Antibody recognition of the exodeoxyribonuclease VII small subunit: questions and predictions

How does an antibody hold a helical surface where greasy and charged side chains sit side by side? That is the problem posed by this target, the small subunit of exodeoxyribonuclease VII from an actinomycete. Leucine, isoleucine and alanine offer small nonpolar patches, while glutamate and arginine crowd around them. A binder must cover the first without stranding the second, and it must match each charge with a suitable partner.

The binder is an antibody Fv, with a heavy chain (HC) and a light chain (LC). Every structure here is modelled, and every verdict on binding is a calculation, drawn from how a structure prediction model rated the interface; nothing was measured. Each step changes the running best, which is replaced only when a step improves on it.

Target sequence: MNDPLSELSARLEEAAQQLRAPDIEVDEALALIEECARLAAEASSQVDQRTRAALEPLPDLPGQLPLPTS

Starting design, heavy then light chain: VH: EVQLLESGGGVVQPGGSLRLSCAASGFISEISTDNWVRQAPGRGLEWVSAISGLFGNTYYADSVKGRFTISRDNSKNTLYLQMNSLRAEDTAVYYCAKEEFDPYSPDGSGLSDYWGQGTLVTVSS VL: DIVMTQSPLSLPVTPGEPASISCRSSQSKSPKVSFSSVDWYLQKPGQSPQLLIYLDFFRASGVPDRFSGSGSGTDFTLKISRVEAEDVGVYYCMQNSLGPRTFGQGTRLEIK

Co-folded model of the target and the binder:
């Protein structure tokens, strides 16, 4: 199955290419920027999930919290 | 806990107007995209309108362009649909739907959606 | 406008068996700005719709991992690896084209 972070990165690169189009309309650019915000938020969630998995090699300990990601 | 409640449905004659409201209880991110979706009795879902989260851009299905207006009052946490020049084919249950994107969600998913129970609009003479 | 065509329209399934629903878009992209995704929704009997899959293959919050989405271009698929009785309802695909959205006509999943 495709890697979620790799897929999100590819979609962000596609959006960036379209934002650089010389004839892009303002409303289209704003819609793309909003979609980029959603893609970035999903990528942040994917990074957080991977960080939490890497920090839990043992069964869950009571009160342990996932490490925040940037 | 987020809950959505639609109101403003009713019976109206063709050519009439109604204003639907969707009040949210609980916290929803102000960057969420908000939608109206309708379902005629015994039929499938039809998207009606959306208002985007960050910039407030509005979008409409061709079947309602020029007749319906979506708006949002974030201070009241309420989404609106002004429906003018109503036609028999606008008869449906109207749902509001809101998305919330939280990259730090406890279950690891970034997106939740919330739907109201719907409000019935009947356009008949 | 984009037309989303689902198949099958009716899908009887034995519990525990897999199910697959297809969705085809009349266009993959707009002529000017091309960025779109497919979402999947379930409407259980007597309930409001709920999101299952967004951005082609991400599961929404609380959706079990027996649900998966895939596809590209104009052809998209929702799969349920093992159907449970609670999965009964009507499934819709929806194409999101940077604002405008279009639902398919729906697929009724039933337990036989």

Residues are numbered sequentially along each chain, not by an antibody scheme.

Step 1. Two substitutions fall in CDR-H3, the longest heavy-chain loop: HC P106D + G110A. Does this pair help against the starting design? Prediction: the pair is computed to be favorable, and it becomes the running best. HC Pro106 has no steady target contact, whereas Asp106 forms a salt bridge with target Arg52. HC Gly110 only grazes target Glu42 and Ser45; Ala110 packs against Ala41 and Glu42, and its backbone hydrogen-bonds to Glu42. Opposite charges at one site and a small added nonpolar group at the other plausibly both contribute, but the pair is never separated.

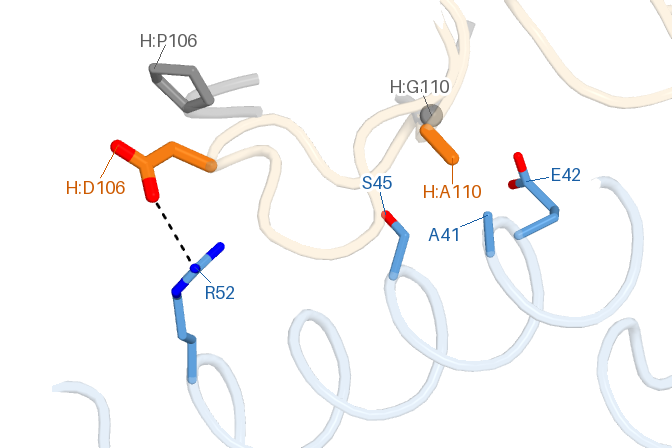
The HC substitutions G110A and P106D near target Ala41, Glu42, Ser45 and Arg52, with old side chains in gray, new ones in orange and target residues in blue. These views use one predicted model apiece and draw its polar contacts as dashes; the text goes by what most predictions agree on, which may be fewer bonds.

Step 2. In CDR-L2, LC L55Y + F58S trades one nonpolar side chain for a larger aromatic and another for a small polar one. What follows? Prediction: the pair is inferior by the score, so the running best stays. LC Tyr55 keeps the packing on target Leu39 and adds contacts with Glu35 and Glu42, including a hydrogen bond to Glu35. LC Phe58 had covered Pro4, Leu8, Glu42 and Gln46; Ser58 keeps only a hydrogen bond to Glu42. The lost nonpolar cover may outweigh the new polar contacts, though the two substitutions cannot be judged apart.

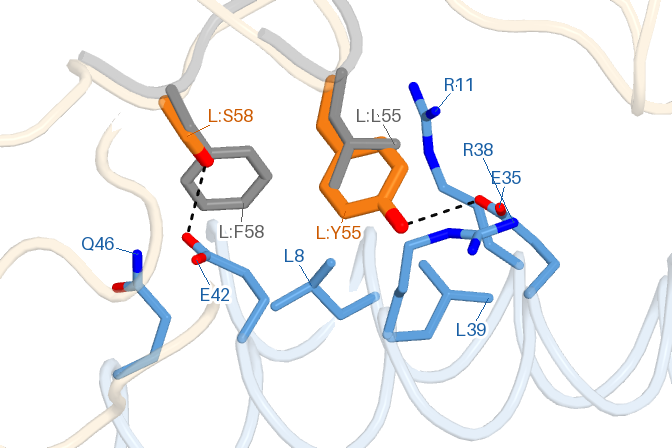
The LC substitutions L55Y and F58S near target Leu8, Arg11, Glu35, Arg38, Leu39, Glu42 and Gln46.

Step 3. LC F35H places a smaller, more polar ring in CDR-L1. Can histidine stand in for phenylalanine? Prediction: the substitution is predicted to weaken binding and is not kept. LC Phe35 packs on target Arg11, Glu14, Ala15, Leu32, Glu35 and Leu39. His35 holds on to only Arg11 and Glu35, so the nonpolar contacts with Ala15, Leu32 and Leu39 disappear. Histidine's polarity probably suits this partly greasy patch less well.

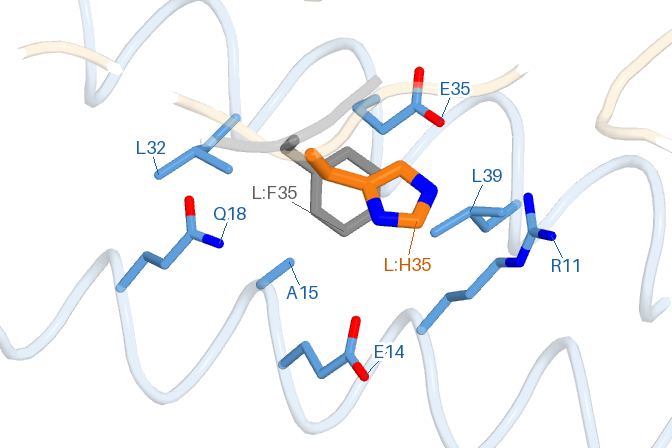
The LC substitution F35H near target Arg11, Glu14, Ala15, Gln18, Leu32, Glu35 and Leu39.

Step 4. HC S109H in CDR-H3 joins LC D56Q in CDR-L2, the latter removing a negative charge. Which way does the balance tip? Prediction: neither way; the pair is computed to be about neutral, and the running best is unchanged. HC His109 grazes target Glu42, Ser45 and Gln46, little more than Ser109 did. LC Asp56 loses its salt bridge with Arg11, and Gln56 makes only slight contact there. Elsewhere, HC Glu99 gains a salt bridge with Arg38, while LC Phe35 and Phe58 give up some packing. These gains and losses may offset one another.

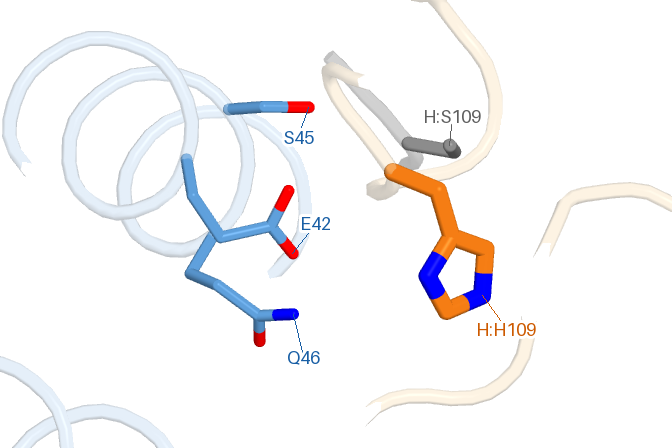
The HC substitution S109H near target Glu42, Ser45 and Gln46.

Step 5. HC P103T in CDR-H3 is combined with LC Y54E, at a framework position beside CDR-L2. Does a negative charge work at LC 54? Prediction: by the score this pair is inferior, and it is dropped. HC Pro103 packs on target Ala41, but Thr103 merely skims Ser44, Ser45 and Asp48. LC Tyr54 packs on and hydrogen-bonds to Glu42; Glu54 instead pairs with Arg38 while sitting close to the like charge of Glu42. That repulsion is a plausible cost, but the loss at HC 103 could matter too.

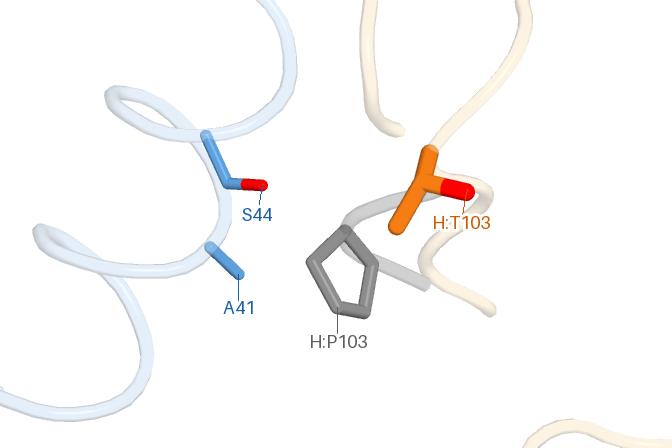
The HC substitution P103T near target Ala41 and Ser44.

Step 6. HC F101W + S109N brings a larger aromatic and a polar amide into CDR-H3. Is the combination an improvement? Prediction: yes, it is predicted to strengthen binding and becomes the running best. HC Phe101 packs on target Arg38 and Ala41, while Trp101 packs on Arg38 alone. HC Ser109 makes only light contact with Glu42 and Ser45; at Asn109 the backbone, not the side chain, hydrogen-bonds to Ser45. Tryptophan's broad aromatic surface may suit the arginine, but the two effects are not isolated here.

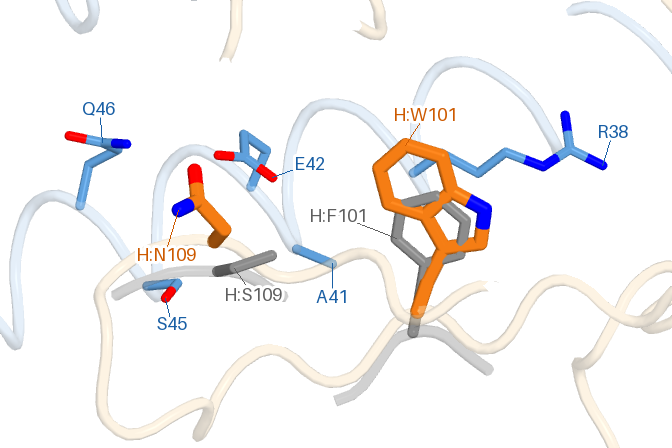
The HC substitutions F101W and S109N near target Arg38, Ala41, Glu42, Ser45 and Gln46.

Step 7. HC T33S trims a side chain in CDR-H1, and P103Y enlarges one in CDR-H3. Does the exchange pay? Prediction: the pair is computed to be neutral, so the running best stays. HC Thr33 barely reaches target Arg38, and Ser33 has no steady contact. HC Pro103 packs on Ala41; Tyr103 covers Ala40 as well and gains a backbone hydrogen bond to Ser44. LC Lys32 loses a salt bridge with Asp23. The extra contacts at HC 103 bring no net predicted gain in this pairing.

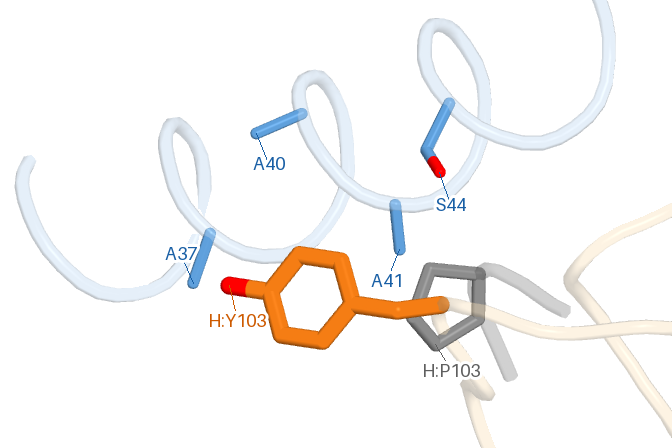
The HC substitution P103Y near target Ala37, Ala40, Ala41 and Ser44.

Step 8. HC F55G removes a whole aromatic side chain from CDR-H2. How much does that cost? Prediction: about nothing, as the substitution is computed to be neutral; it is not carried forward. HC Phe55 packs on target Leu30, Ile33 and Glu34, and its backbone hydrogen-bonds to Glu34. Gly55 keeps no steady contact, and neighboring Leu54 loses its own backbone hydrogen bond to Glu34. Losses this broad would suggest a penalty, so the contacts do not explain the result.

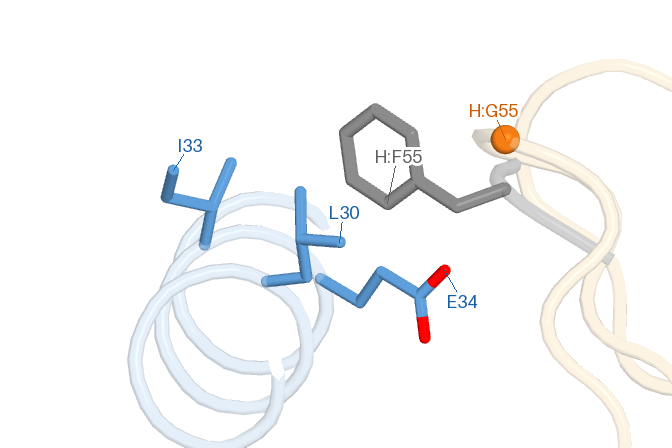
The HC substitution F55G near target Leu30, Ile33 and Glu34.

Step 9. HC A110S adds one hydroxyl group in CDR-H3. Is a small polar addition welcome? Prediction: the substitution is computed to be unfavorable, and Ala110 remains. Both residues pack on target Ala41 and Glu42, and both make a backbone hydrogen bond to Glu42. Ser110 even gains a side-chain hydrogen bond to Glu42. Nothing in the contact pattern accounts for the decline, a reminder that one more hydrogen bond does not guarantee a better predicted interface.

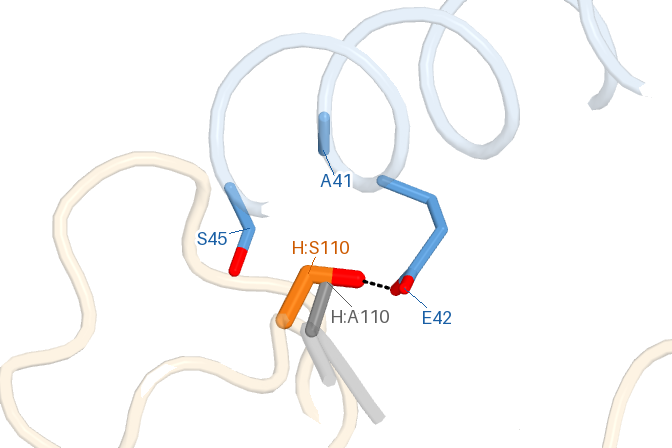
The HC substitution A110S near target Ala41, Glu42 and Ser45.

Step 10. LC S37G strips a small side chain from CDR-L1. Does so modest a change register? Prediction: it does, being inferior by the score, and the running best stands. LC Ser37 and Gly37 both touch target Arg11 only lightly. Elsewhere, LC Lys32 loses its salt bridge with Asp23, and LC Arg101 comes near the like-charged Arg38. The salt bridge is a doubtful culprit, since Step 7 loses it too and stays level; the cause remains unclear.

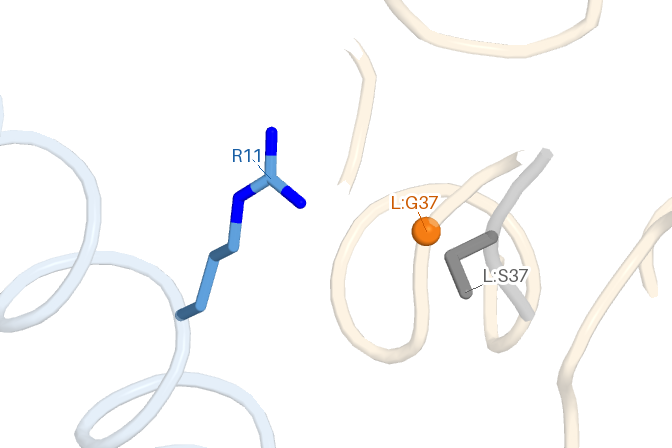
The LC substitution S37G near target Arg11.

Step 11. HC S105T adds a methyl group in CDR-H3 while keeping the hydroxyl. Better, worse or level? Prediction: level; the score finds the two equivalent, and Ser105 is retained. HC Ser105 just grazes target Ser45, whereas Thr105 hydrogen-bonds to it through both backbone and side chain. LC Lys32 shifts from its salt bridge with Asp23 to packing on Glu28. The new hydrogen bonds may be offset by that lost pairing, or may simply count for little.

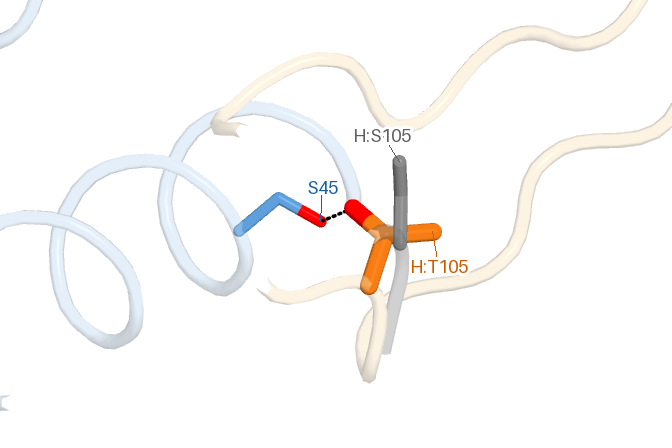
The HC substitution S105T near target Ser45.

Step 12. HC W101Q replaces the CDR-H3 tryptophan with a polar, non-aromatic side chain. Can glutamine do its job? Prediction: the substitution is predicted to weaken binding, so Trp101 stays. HC Trp101 packs on target Arg38; Gln101 has only faint contact with Arg38, Ala41 and Glu42. This step changes HC 101 alone, and it supports the inference that a broad aromatic surface is useful against the arginine.

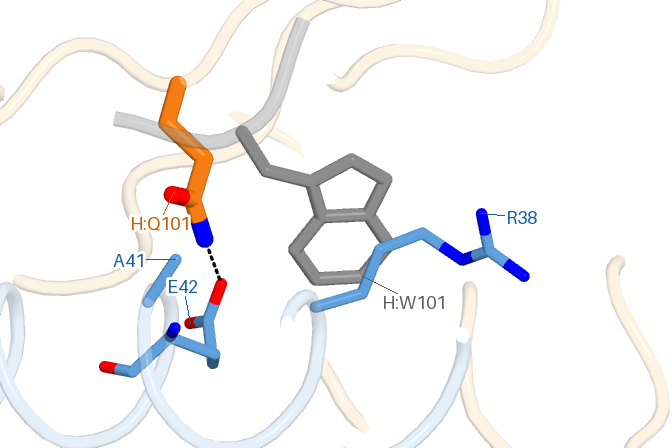
The HC substitution W101Q near target Arg38, Ala41 and Glu42, with the old binder laid onto the new pose.

Step 13. LC F58L swaps an aromatic for a smaller, still nonpolar side chain in CDR-L2. Is the ring needed? Prediction: apparently not, for leucine is superior by the score and enters the running best. LC Phe58 packs on target Pro4, Leu8 and Glu42; Leu58 keeps Pro4 and Glu42 but gives up Leu8. Its neighbor LC Phe57 gains packing on Pro4. The smaller side chain may let both residues share this patch, which remains nonpolar in character.

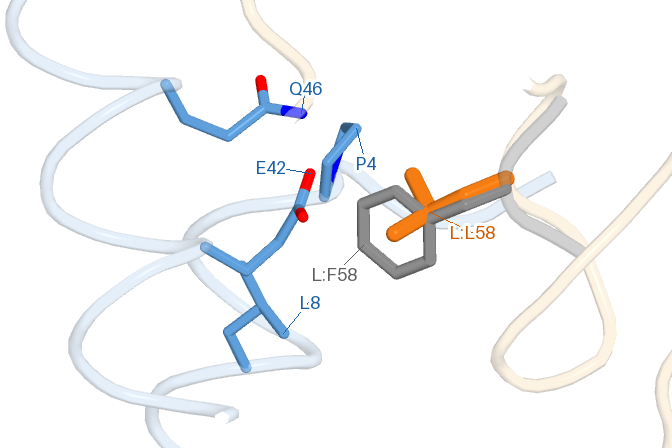
The LC substitution F58L near target Pro4, Leu8, Glu42 and Gln46.

Step 14. HC A110F puts a large aromatic where CDR-H3 has a methyl group. Does more surface mean more binding? Prediction: far from it; the substitution is computed to be strongly unfavorable and is rejected. HC Ala110 packs on target Ala41 and Glu42 and has a backbone hydrogen bond to Glu42. Phe110 packs on Ser45 and Gln49 instead. HC Ile31 also loses Ala37 and Arg38, and HC Pro103 loses Ala41. The ring is probably too bulky for this close contact.

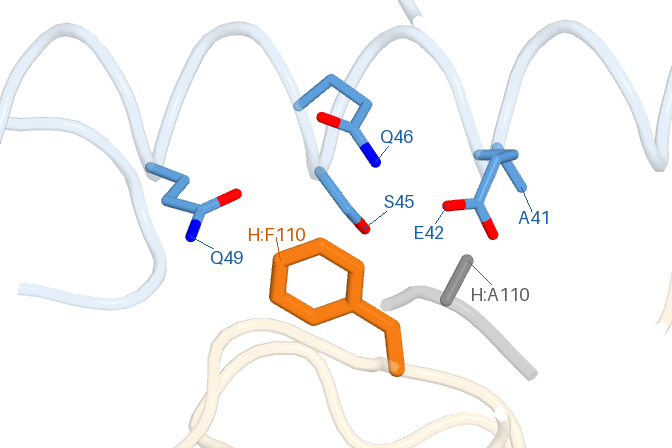
The HC substitution A110F near target Ala41, Glu42, Ser45, Gln46 and Gln49.

Step 15. LC F57H exchanges one ring for a more polar one in CDR-L2. Is aromaticity alone enough? Prediction: the substitution is computed to be unfavorable, and Phe57 is kept. LC Phe57 packs on target Pro4 and Glu7, but His57 reaches only Glu7. Losing a nonpolar contact to a more polar ring is a reasonable explanation.

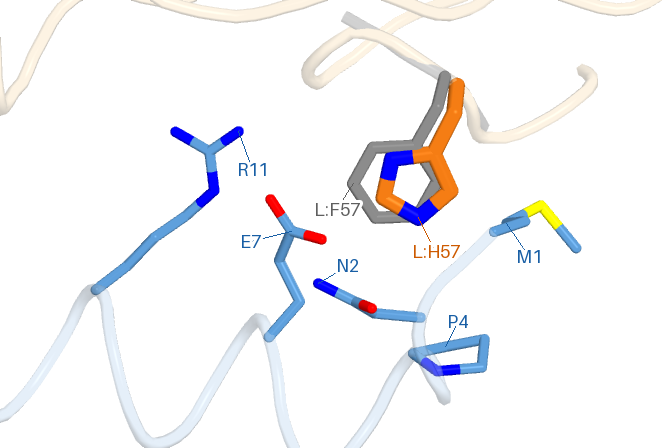
The LC substitution F57H near target Met1, Asn2, Pro4, Glu7 and Arg11.

Step 16. HC N57S in CDR-H2 is paired with LC N96L in CDR-L3. Does either leave a mark? Prediction: together they are neutral by the score, and the running best is unchanged. HC Asn57 lightly touches target Asp27, Leu30, Ala31 and Glu34, while Ser57 has no steady contact. LC residue 96 has none before or after. With so little contact at stake, a flat result is unsurprising.

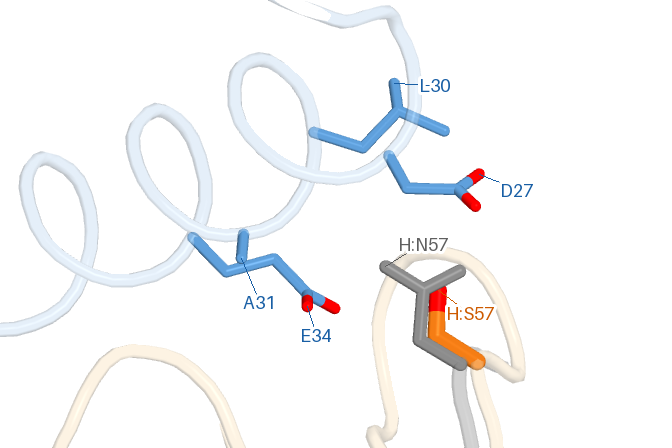
The HC substitution N57S near target Asp27, Leu30, Ala31 and Glu34.

Step 17. LC Y54R introduces a positive charge at the framework position beside CDR-L2, with target Glu42 nearby. Does opposite charge win? Prediction: no; the substitution is predicted to weaken binding greatly, and Tyr54 stays. LC Tyr54 packs on and hydrogen-bonds to Glu42, but Arg54 makes no steady target contact. HC Ile31 and Pro103 also lose their packing, although HC Thr33 gains a hydrogen bond to Arg38. Charge matching on paper seems no substitute for the tyrosine's actual contacts.

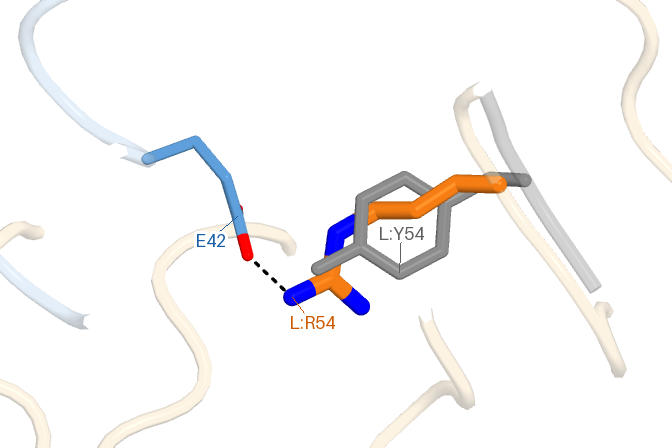
The LC substitution Y54R near target Glu42.

The overall best is therefore the design from Step 13, carrying HC F101W, P106D, S109N and G110A with LC F58L. It is predicted to be far better than the start, and its modelled interface is held with moderate confidence.

Best design, heavy then light chain: VH: EVQLLESGGGVVQPGGSLRLSCAASGFISEISTDNWVRQAPGRGLEWVSAISGLFGNTYYADSVKGRFTISRDNSKNTLYLQMNSLRAEDTAVYYCAKEEWDPYSDDGNALSDYWGQGTLVTVSS VL: DIVMTQSPLSLPVTPGEPASISCRSSQSKSPKVSFSSVDWYLQKPGQSPQLLIYLDFLRASGVPDRFSGSGSGTDFTLKISRVEAEDVGVYYCMQNSLGPRTFGQGTRLEIK

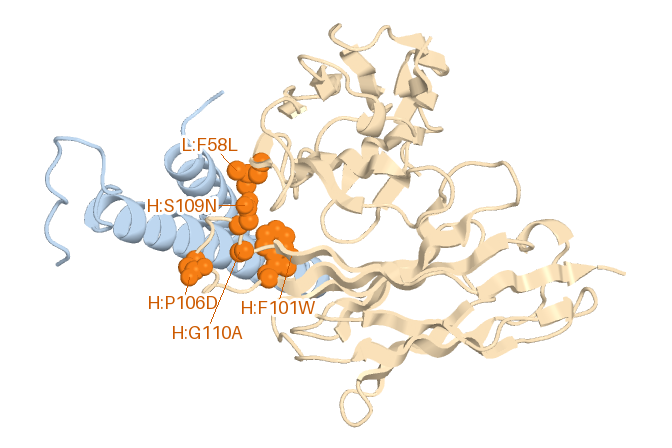
The whole final complex, with the target in pale blue, the binder in pale orange and the side chains that differ from the start as orange spheres.

What does this target want from a binder? The predictions favor a nonpolar light-chain surface. LC 35 and 57 do better as phenylalanine than as histidine, and LC 58 prefers leucine to phenylalanine; serine there also fares poorly, though only alongside L55Y. LC 54 favors tyrosine, which packs on and hydrogen-bonds to target Glu42. Arginine is much worse there, and glutamate is worse in a paired test.

On the heavy chain, the predictions favor an aromatic at 101 facing target Arg38, with tryptophan clearly ahead of glutamine. At 110 they favor alanine over serine and, by a wide margin, over phenylalanine. Aspartate at 106 suits Arg52, and asparagine at 109 sits in an improved design, but both arrived with partners, so their own shares are unknown.

Contacts alone are an imperfect guide. HC Phe55 touches much of the target yet seems replaceable, and the salt bridge from LC Asp56 to Arg11 can go without a net loss, at least beside S109H. The predictions advise against polar replacements in the nonpolar light-chain patch, bulk at HC 110, and charge at LC 54.